Engineer: The target is the bacterial UPF0301 protein CBB66_04070, and the binder is a nanobody.

Target sequence: MKKLSNNFLIPMPHVNDPIFKQSLIYVCSHDNDGAMGLIINKPISDSKLKEEADSILKETHLHQISPKPNVYFGGPVDLNMGIILHPLDYISKKTIKISKHIGVTSDSKILKDIVTGNGPSMFRLSIGYAGWSNGQLEDEFENGDWLIAPSNPEIIFNMPDEKKWNYINNKLGIDINQFSGHGGFA

Starting nanobody: EVQLVESGGGVVQPGGSLRLSCAASGFTFSSYSMYWYRQAAGIERELIASISSGGITFYVDSVKGRFTISRDNSENTMYLQMNSLRAEDTGLYYCAAKNEEDFPKPKRYWGQGTLVTVSS

The predicted pose of the binder on its target:
């Protein structure tokens, strides 16, 4: 199976996992040990988790930059970890390169660099991430749980989050509501 | 060496309560994220609640407001207080642990599960 890094995953309608329903997932790494991805279309809606996100912005001084950055729910793994998705005009020792254009970094240095004006030209801050164990994403893909779409930095960084889901589904020509009724024959 | 042992499962009537425990050994508990998963018959395991090393909690919508996850780092134990139990809460409950220093690797360690049955 080809590795899926730098692609979007779109859950099919039969995926019942409440975390991933209507989630657009950007795959950040995919190797023989598993996969890691970020949900990129869901702002934090849990009130307690939102309070923690606001506290993180204050503790790191990110609330001081203009405009104030949004904090996104990246997934349920490692929820006290801030994860920065950004172009490779910024690279630190801890940066994981996803493609020739995009990296992901989780350290305190990138946060300080953003606040001081030495960070990447743009970024997305998430807390938590989605994880798949060895073989899990491959099995789920073979079971038809996911559609794959090519990623685009404009979709990731510039498209309003509420428009991403419909844009990707329309681009793929997918009516997810019709899959459950598609069992008819001519 | 890593061990997670669940306890506290049992049979309870709808509307009742149970408290699950997950006793951990073989690692530095205070640096790990901890998770409760639930597996109903014929369904894959689903995450229902988590707690980070720093105490940040997450709940799926189906248990939010009814279940409370907590941890006691001095006892190396995670808990799940389950209130207002429903028939759909029936299943095998697993605890899991992940070392937060293993980013981005998604490896998790698993307990063996404790059975919760909600029946009238």
């Amino acid at each position: 199976m080809k590795k899926l890094s730098n692609n979007f995953l779109i859950p099919m309608p039969h995926v019942n996992d409440p975390i991933f329903k209507q989630s657009l997932i950007y795959v950040c790494s995919h190797d023989n040990d598993g996969a890691m991805g970020l949900i990129i279309n869901k702002p934090i809606s849990d009130s307690k988790l939102k309070e923690e996100a606001d506290s993180i912005l204050k503790e790191t001084h990110l609330h001081q930059i203009s405009p104030k950055p949004n904090v996104y729910f990246g997934g349920p793994v490692d929820l006290n970890m801030g994860i920065i998705l950004h172009p490779l005009d910024y690279i630190s020792k801890k940066t994981i390169k996803i493609s020739k254009h995009i990296g992901v970094t989780s350290d305190s240095k990138i946060l300080k660099d953003i606040v001081t004006g030495n960070g990447p030209s743009m970024f997305r801050l998430s807390i938590g991430y989605a994880g798949w164990s060895n073989g899990q994403l491959e099995d789920e893909f073979e079971n038809g749980d996911w559609l794959i779409a090519p990623s685009n930095p404009e979709i990731i960084f510039n498209m309003p989050d509420e428009k991403k889901w419909n844009y990707i589904n329309n681009k793929l020509g997918i009516d997810i509501n019709q899959f459950s009724g598609h069992g008819g024959f001519a | 060496e890593v061990q997670l042992v669940e306890s506290g499962g049992g049979v309870v009537q709808p509307g009742g309560s149970l408290r699950l425990s997950c006793a951990a050994s073989g690692f530095t508990f205070s640096s790990y994220s901890m998770y409760w998963y639930r597996q109903a018959a014929g369904i894959e395991r689903e995450l229902i609640a988590s707690i980070s090393s720093g105490g940040i909690t997450f709940y799926v919508d189906s248990v939010k407001g009814r279940f409370t996850i907590s941890r006691d780092n001095s006892e190396n134990t995670m808990y799940l207080q389950m209130n207002s139990l429903r028939a759909e809460d029936t299943g095998l409950y697993y605890c899991a642990a992940k070392n937060e220093e293993d980013f981005p690797k998604p490896k998790r360690y698993w307990g063996q599960g404790t059975l919760v049955t909600v029946s009238s």

What is the site like?

Analyst: It is largely loops, mixing hydrophobic target residues such as I19, V77 and M81 with acidic ones such as D33 and D78. All structures and binding effects here are computed rather than measured. Numbering runs sequentially along each chain, without an antibody scheme.

Engineer: What does Y35F+I56L do to the nanobody?

Analyst: Y35 in CDR1 grazes target P76, V77 and D78, while I56 in CDR2 rests against E52 and N80. The mutant underperforms the start in silico. It has no reliable pose, so the contacts offer no explanation.

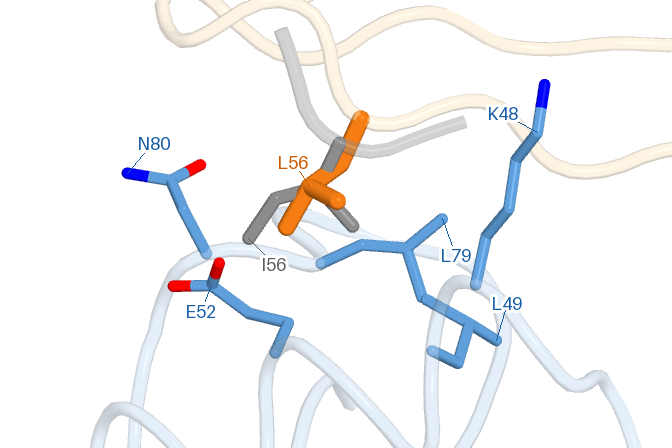
I56L is shown near target E52 and N80, with the old side chain gray, the new one orange and target residues blue. In every panel, a dashed line is a polar contact in that particular model; the discussion ignores those that don't recur across predictions.

Engineer: And I56W+F103I?

Analyst: Besides I56, this changes F103 in CDR3, which nestles among target M36, M81, I83, I96, S106 and Y129. Predicted affinity decreases sharply. The pose is uncertain, but isoleucine may underfill that hydrophobic pocket, or tryptophan may crowd its neighbors.

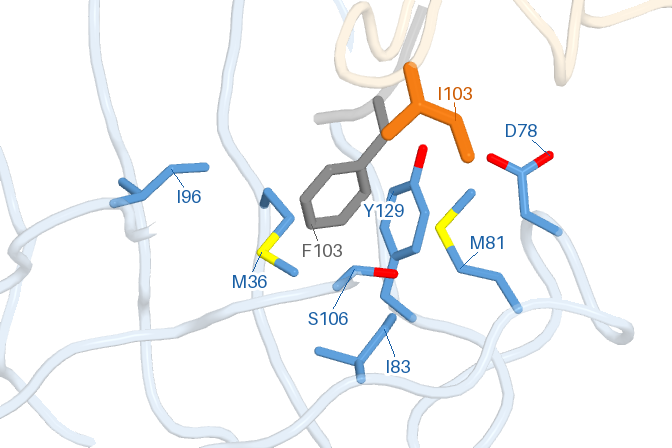
F103I is overlaid on the earlier pose near target M36, M81 and Y129.

Engineer: What about I56F+K98M?

Analyst: I56 changes along with CDR3's K98, which touches target V77, forms a salt bridge with D78 and hydrogen-bonds to Y129. The pair is expected to reduce affinity greatly. No dependable structure emerges, though methionine cannot reproduce lysine's polar bonds, which may contribute.

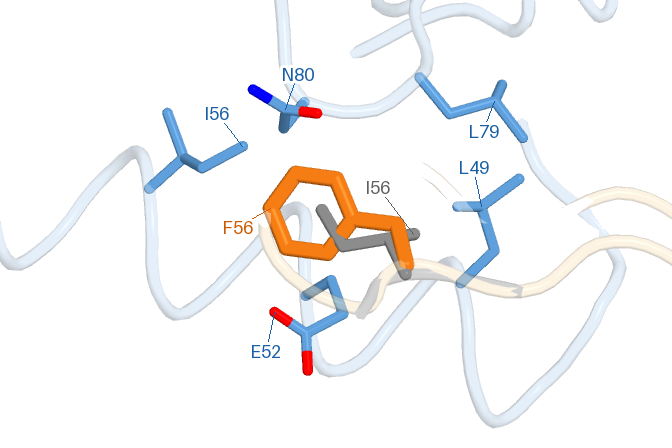
I56F is placed on the earlier pose beside target E52, L79 and N80.

Engineer: How does Y35N+S52N+E100M fare?

Analyst: Y35 skims the target, S52 in CDR2 hydrogen-bonds to target N80, and E100 in CDR3 lies against the like-charged target D78. The predicted effect is strongly negative. The geometry is unresolved, and any relief of charge repulsion is apparently outweighed.

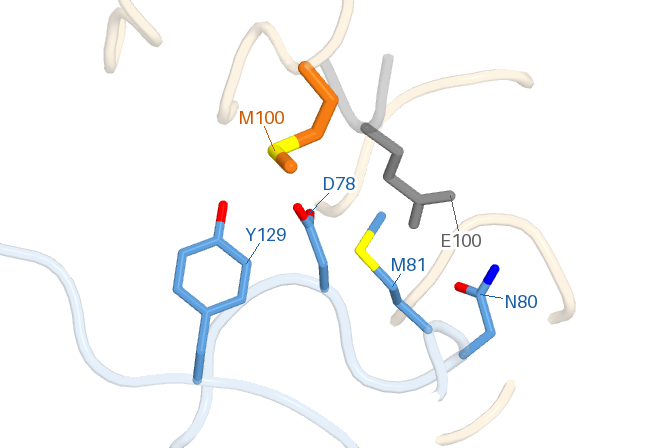
E100M is overlaid on the earlier pose near target D78 and N80.

Engineer: And E100R+P104T?

Analyst: This reverses the charge beside target D78 and replaces a CDR3 proline lying on target M36 and I96. It is predicted to diminish binding greatly. No trustworthy pose results, but losing proline's rigidity could unsettle the loop.

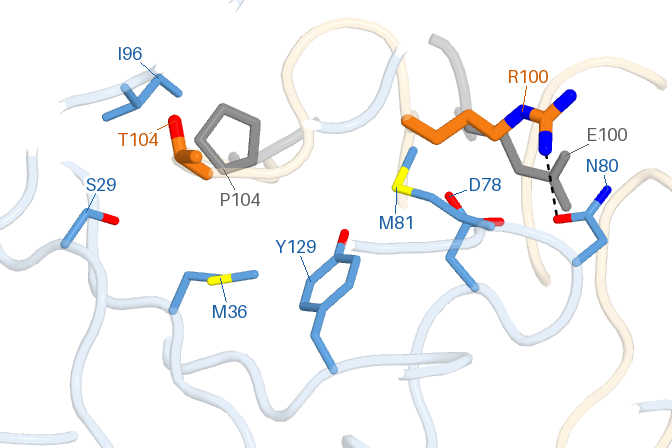
E100R+P104T is shown with target M36, D78 and I96.

Engineer: What happens with S33A+F103M?

Analyst: S33 in CDR1 hydrogen-bonds to target D78, and F103 occupies the hydrophobic pocket. This mutant underperforms badly in silico. Its placement is unclear, though flexible methionine may substitute poorly for a flat ring.

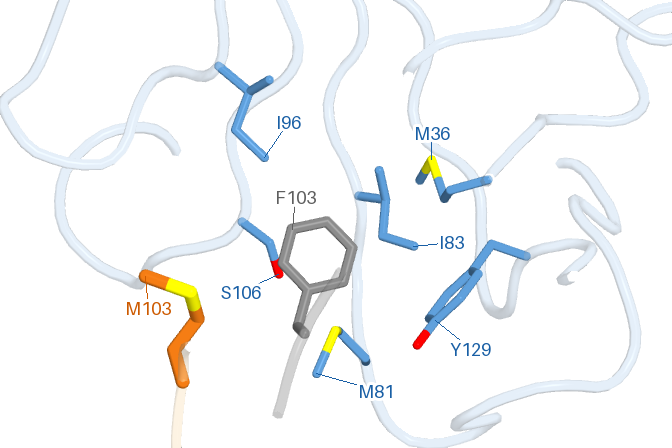
F103M is set on the earlier pose among target M36, I83 and Y129.

Engineer: And K98W+E100H?

Analyst: Both original residues touch target D78, lysine with opposite charge and glutamate with like charge. Predicted affinity decreases. Without a credible pose, crowding by tryptophan is only a guess.

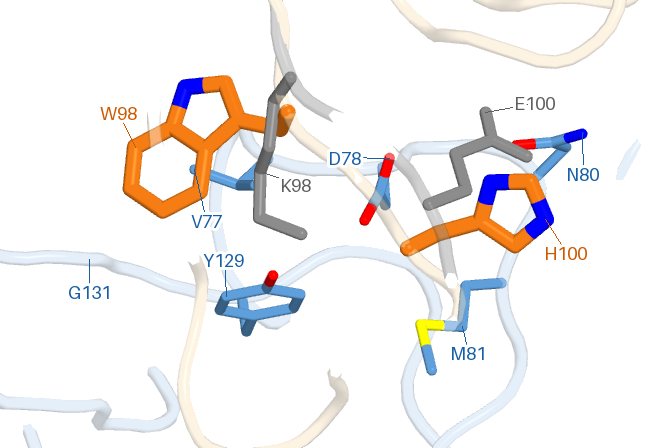
K98W+E100H appears beside target V77, D78 and Y129.

Engineer: What about S33G+P106M?

Analyst: S33 supplies its hydrogen bond to target D78, and P106 in CDR3 sits on target G131 and W132. The pair is predicted to boost binding and becomes the best design so far. G33 makes no lasting contact, while M106 keeps proline's partners and adds target V77 and Y129. Binder R108 gains a hydrogen bond to target Q136, and K98 stops packing against D78. Methionine's longer hydrophobic reach plausibly helps, although neither change is isolated.

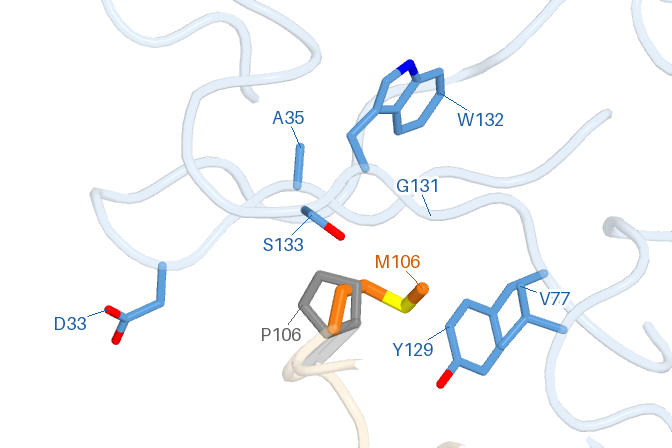
P106M is shown with target V77, Y129, G131 and W132.

Engineer: On that background, what does Y35H+I56R+F58Y do?

Analyst: Y35 now hydrogen-bonds to the backbone of target D78, and I56 touches E52, L79 and N80. F58 in CDR2 covers target I19, F73, P76 and L79. Predicted affinity decreases steeply. The pose is unreliable, but added polarity may suit this largely hydrophobic patch poorly.

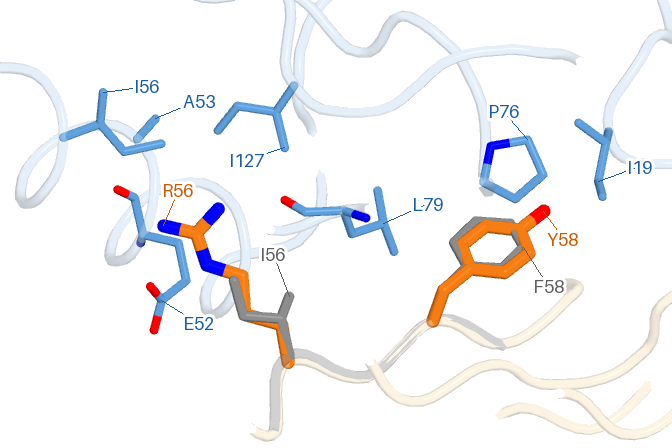
I56R+F58Y is overlaid on the earlier pose near target I19, E52 and L79.

Engineer: And G54Y+F103Y+K105R?

Analyst: G54 in CDR2 brushes target N80, F103 sits in its pocket, and K105 in CDR3 grazes target Y129. The predicted effect is heavily negative. No clear pose results; burying a hydroxyl at 103 or losing glycine's flexibility could be costly.

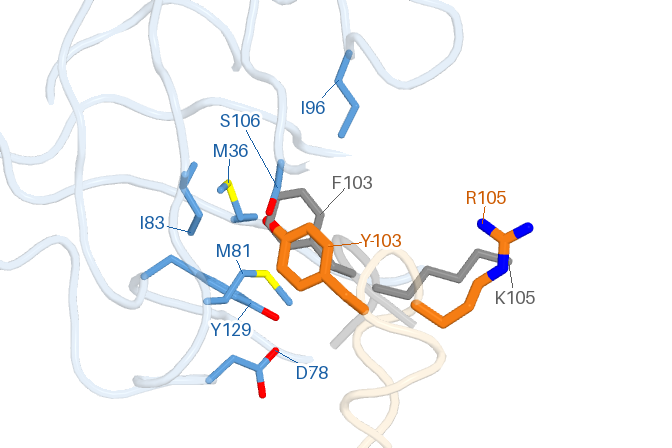
F103Y+K105R is placed on the earlier pose near target M81, I96 and Y129.

Engineer: How about T57M+R108F?

Analyst: T57 in CDR2 lightly touches target K48, L49 and L79, while R108 in CDR3 hydrogen-bonds to S133 and Q136. The mutant outperforms the best design so far in silico, and both changes carry forward. M57 only grazes target K48 and L49, whereas F108 rests on V77. That nonpolar contact may outweigh the lost hydrogen bonds, though M57 could also contribute.

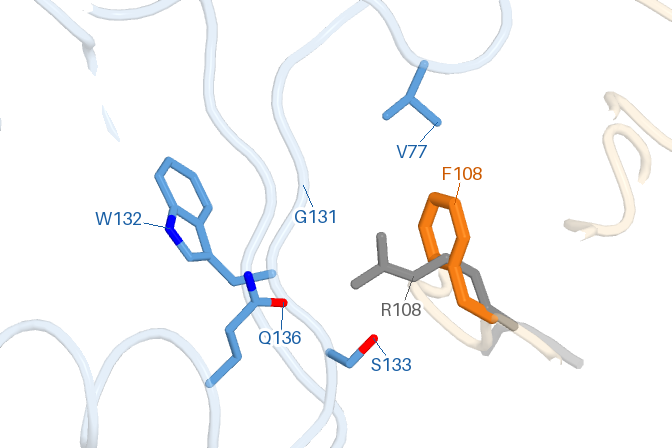
R108F appears with target V77, S133 and Q136.

Engineer: And S50M+F58W?

Analyst: S50 in CDR2 skims target P76 and L79, within the patch that F58 covers. Predicted affinity is essentially unchanged, so neither change is kept. M50 meets target L79 and W58 retains phenylalanine's partners, but framework V60 loses target I19. The patch seems to tolerate extra bulk without rewarding it.

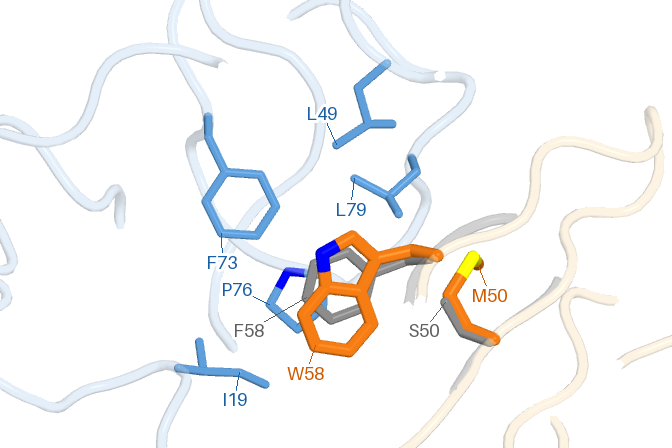
S50M+F58W is shown against target I19, F73, P76 and L79.

Engineer: What does S52R+P104V+M106I give?

Analyst: S52 hydrogen-bonds to target N80, and P104 touches I96. M106 lies against target Y129, G131 and W132, with a backbone hydrogen bond to S133. The combination is expected to reduce affinity substantially. With the pose uncertain, an oversized arginine and a CDR3 reshaped by branched side chains are both plausible causes.

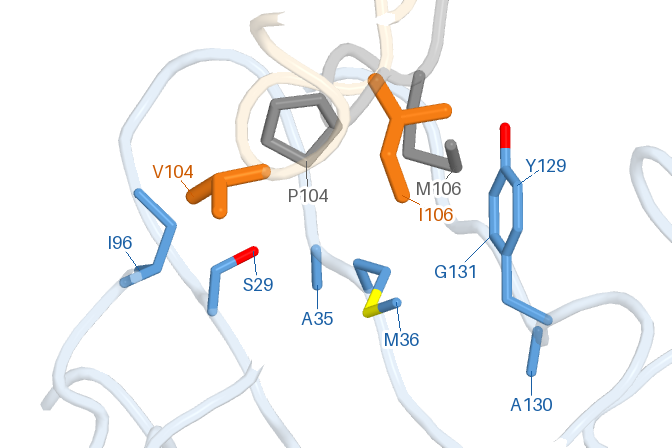
P104V+M106I is shown near target M36, I96 and Y129.

Engineer: And G55D+K98H+K107I?

Analyst: G55 in CDR2 and K107 in CDR3 have no stable partners, while K98 engages target V77, D78 and Y129. Predicted affinity increases, making this the best design so far. H98 keeps the Y129 hydrogen bond without the salt bridge, and D55 stays free. I107 brushes target D33, against which binder K105 now packs. The salt bridge at 98 thus looks dispensable here, but the contacts do not clearly explain the gain.

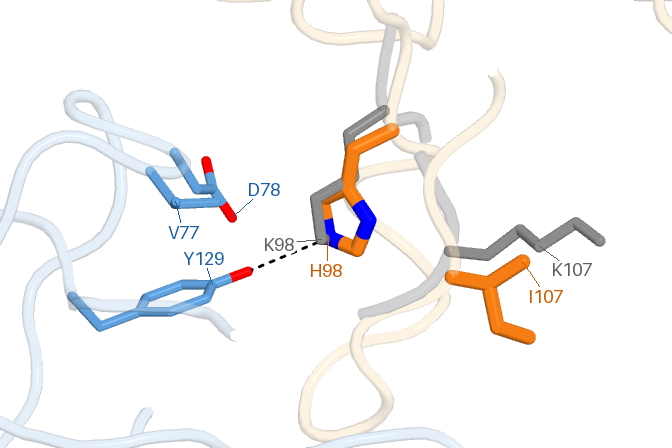
K98H+K107I appears with target V77, D78 and Y129.

Engineer: What about E100K+F103I+K105H?

Analyst: E100 touches target D78 and hydrogen-bonds to N80, F103 fills its pocket, and K105 forms a salt bridge with target D33. The mutant is predicted to diminish binding markedly. K100 hardly reaches D78, I103 retains only M81 and Y129, and H105 touches D33 and hydrogen-bonds to target D31. Binder E44 and H98 gain target N143 and V77 respectively, while M106 loses W132. An underfilled pocket would fit both mutants containing F103I, though neither isolates it.

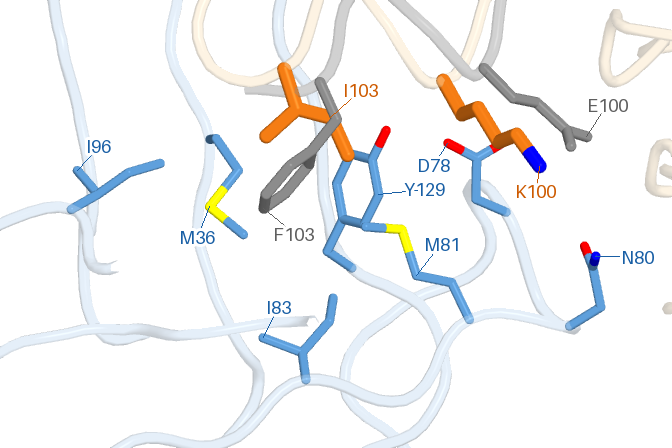
E100K+F103I is shown with target D78, N80, M81 and Y129.

Engineer: And G33A+M106F?

Analyst: G33 has no regular partner, while M106 spans target A35, M36, Y129, G131 and W132. The mutant underperforms by a wide margin in silico. A33 grazes target D78, and F106 keeps G131 and W132 but trades the rest for V77 and S133. Binder K105 and F108 lose their packing on target D33 and V77, although E44 and H98 gain hydrogen bonds to N143 and D78. The rigid ring may displace neighboring CDR3 contacts, but alanine could share the blame.

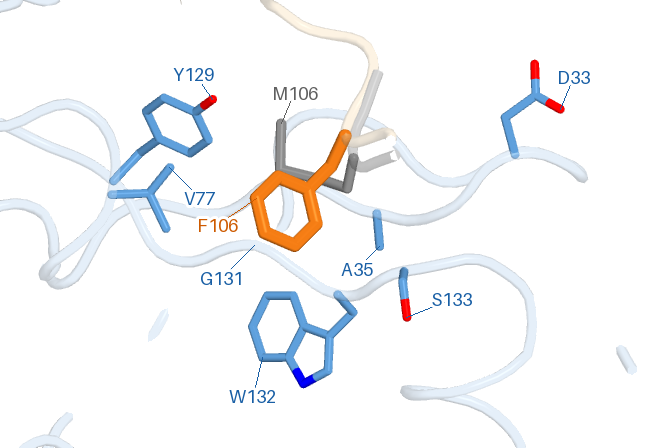
M106F appears among target V77, G131, W132 and S133.

Engineer: Which design is best overall?

Analyst: The one carrying S33G+G55D+T57M+K98H+P106M+K107I+R108F. It far outperforms the start in silico, with moderate confidence in its predicted interface.

Final sequence: EVQLVESGGGVVQPGGSLRLSCAASGFTFSSYGMYWYRQAAGIERELIASISSGDIMFYVDSVKGRFTISRDNSENTMYLQMNSLRAEDTGLYYCAAHNEEDFPKMIFYWGQGTLVTVSS

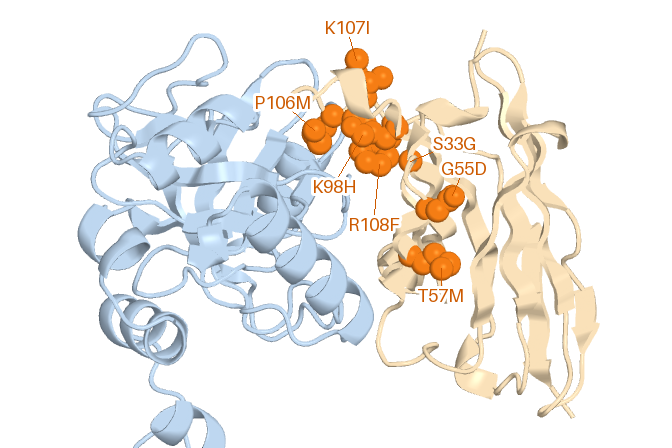
The final complex shows the target in pale blue and the binder in pale orange, with side chains that differ from the start as orange spheres.

Engineer: So what does this target want from a binder?

Analyst: The predictions favor hydrophobic CDR3 contacts: phenylalanine at 103 in the pocket around target M36, M81 and Y129, flexible methionine at 106 reaching Y129 and W132, and phenylalanine at 108 on V77. In CDR2 they favor isoleucine at 56 and a large aromatic at 58, covering the patch around target I19 and L79 with framework L47 and V60.

The favored polar links join binder Y35 to the target D78 backbone, S52 and E100 to target N80, and H98 to target Y129, with salt bridges from K64 and K105 to target D46 and D33.

Because the changes all come in groups, individual preferences remain inferences. With that caveat, the predictions argue against replacing binder F103, I56 or P104, enlarging S52, putting a branched or aromatic residue at 106, or removing E100 merely because it sits near another acid.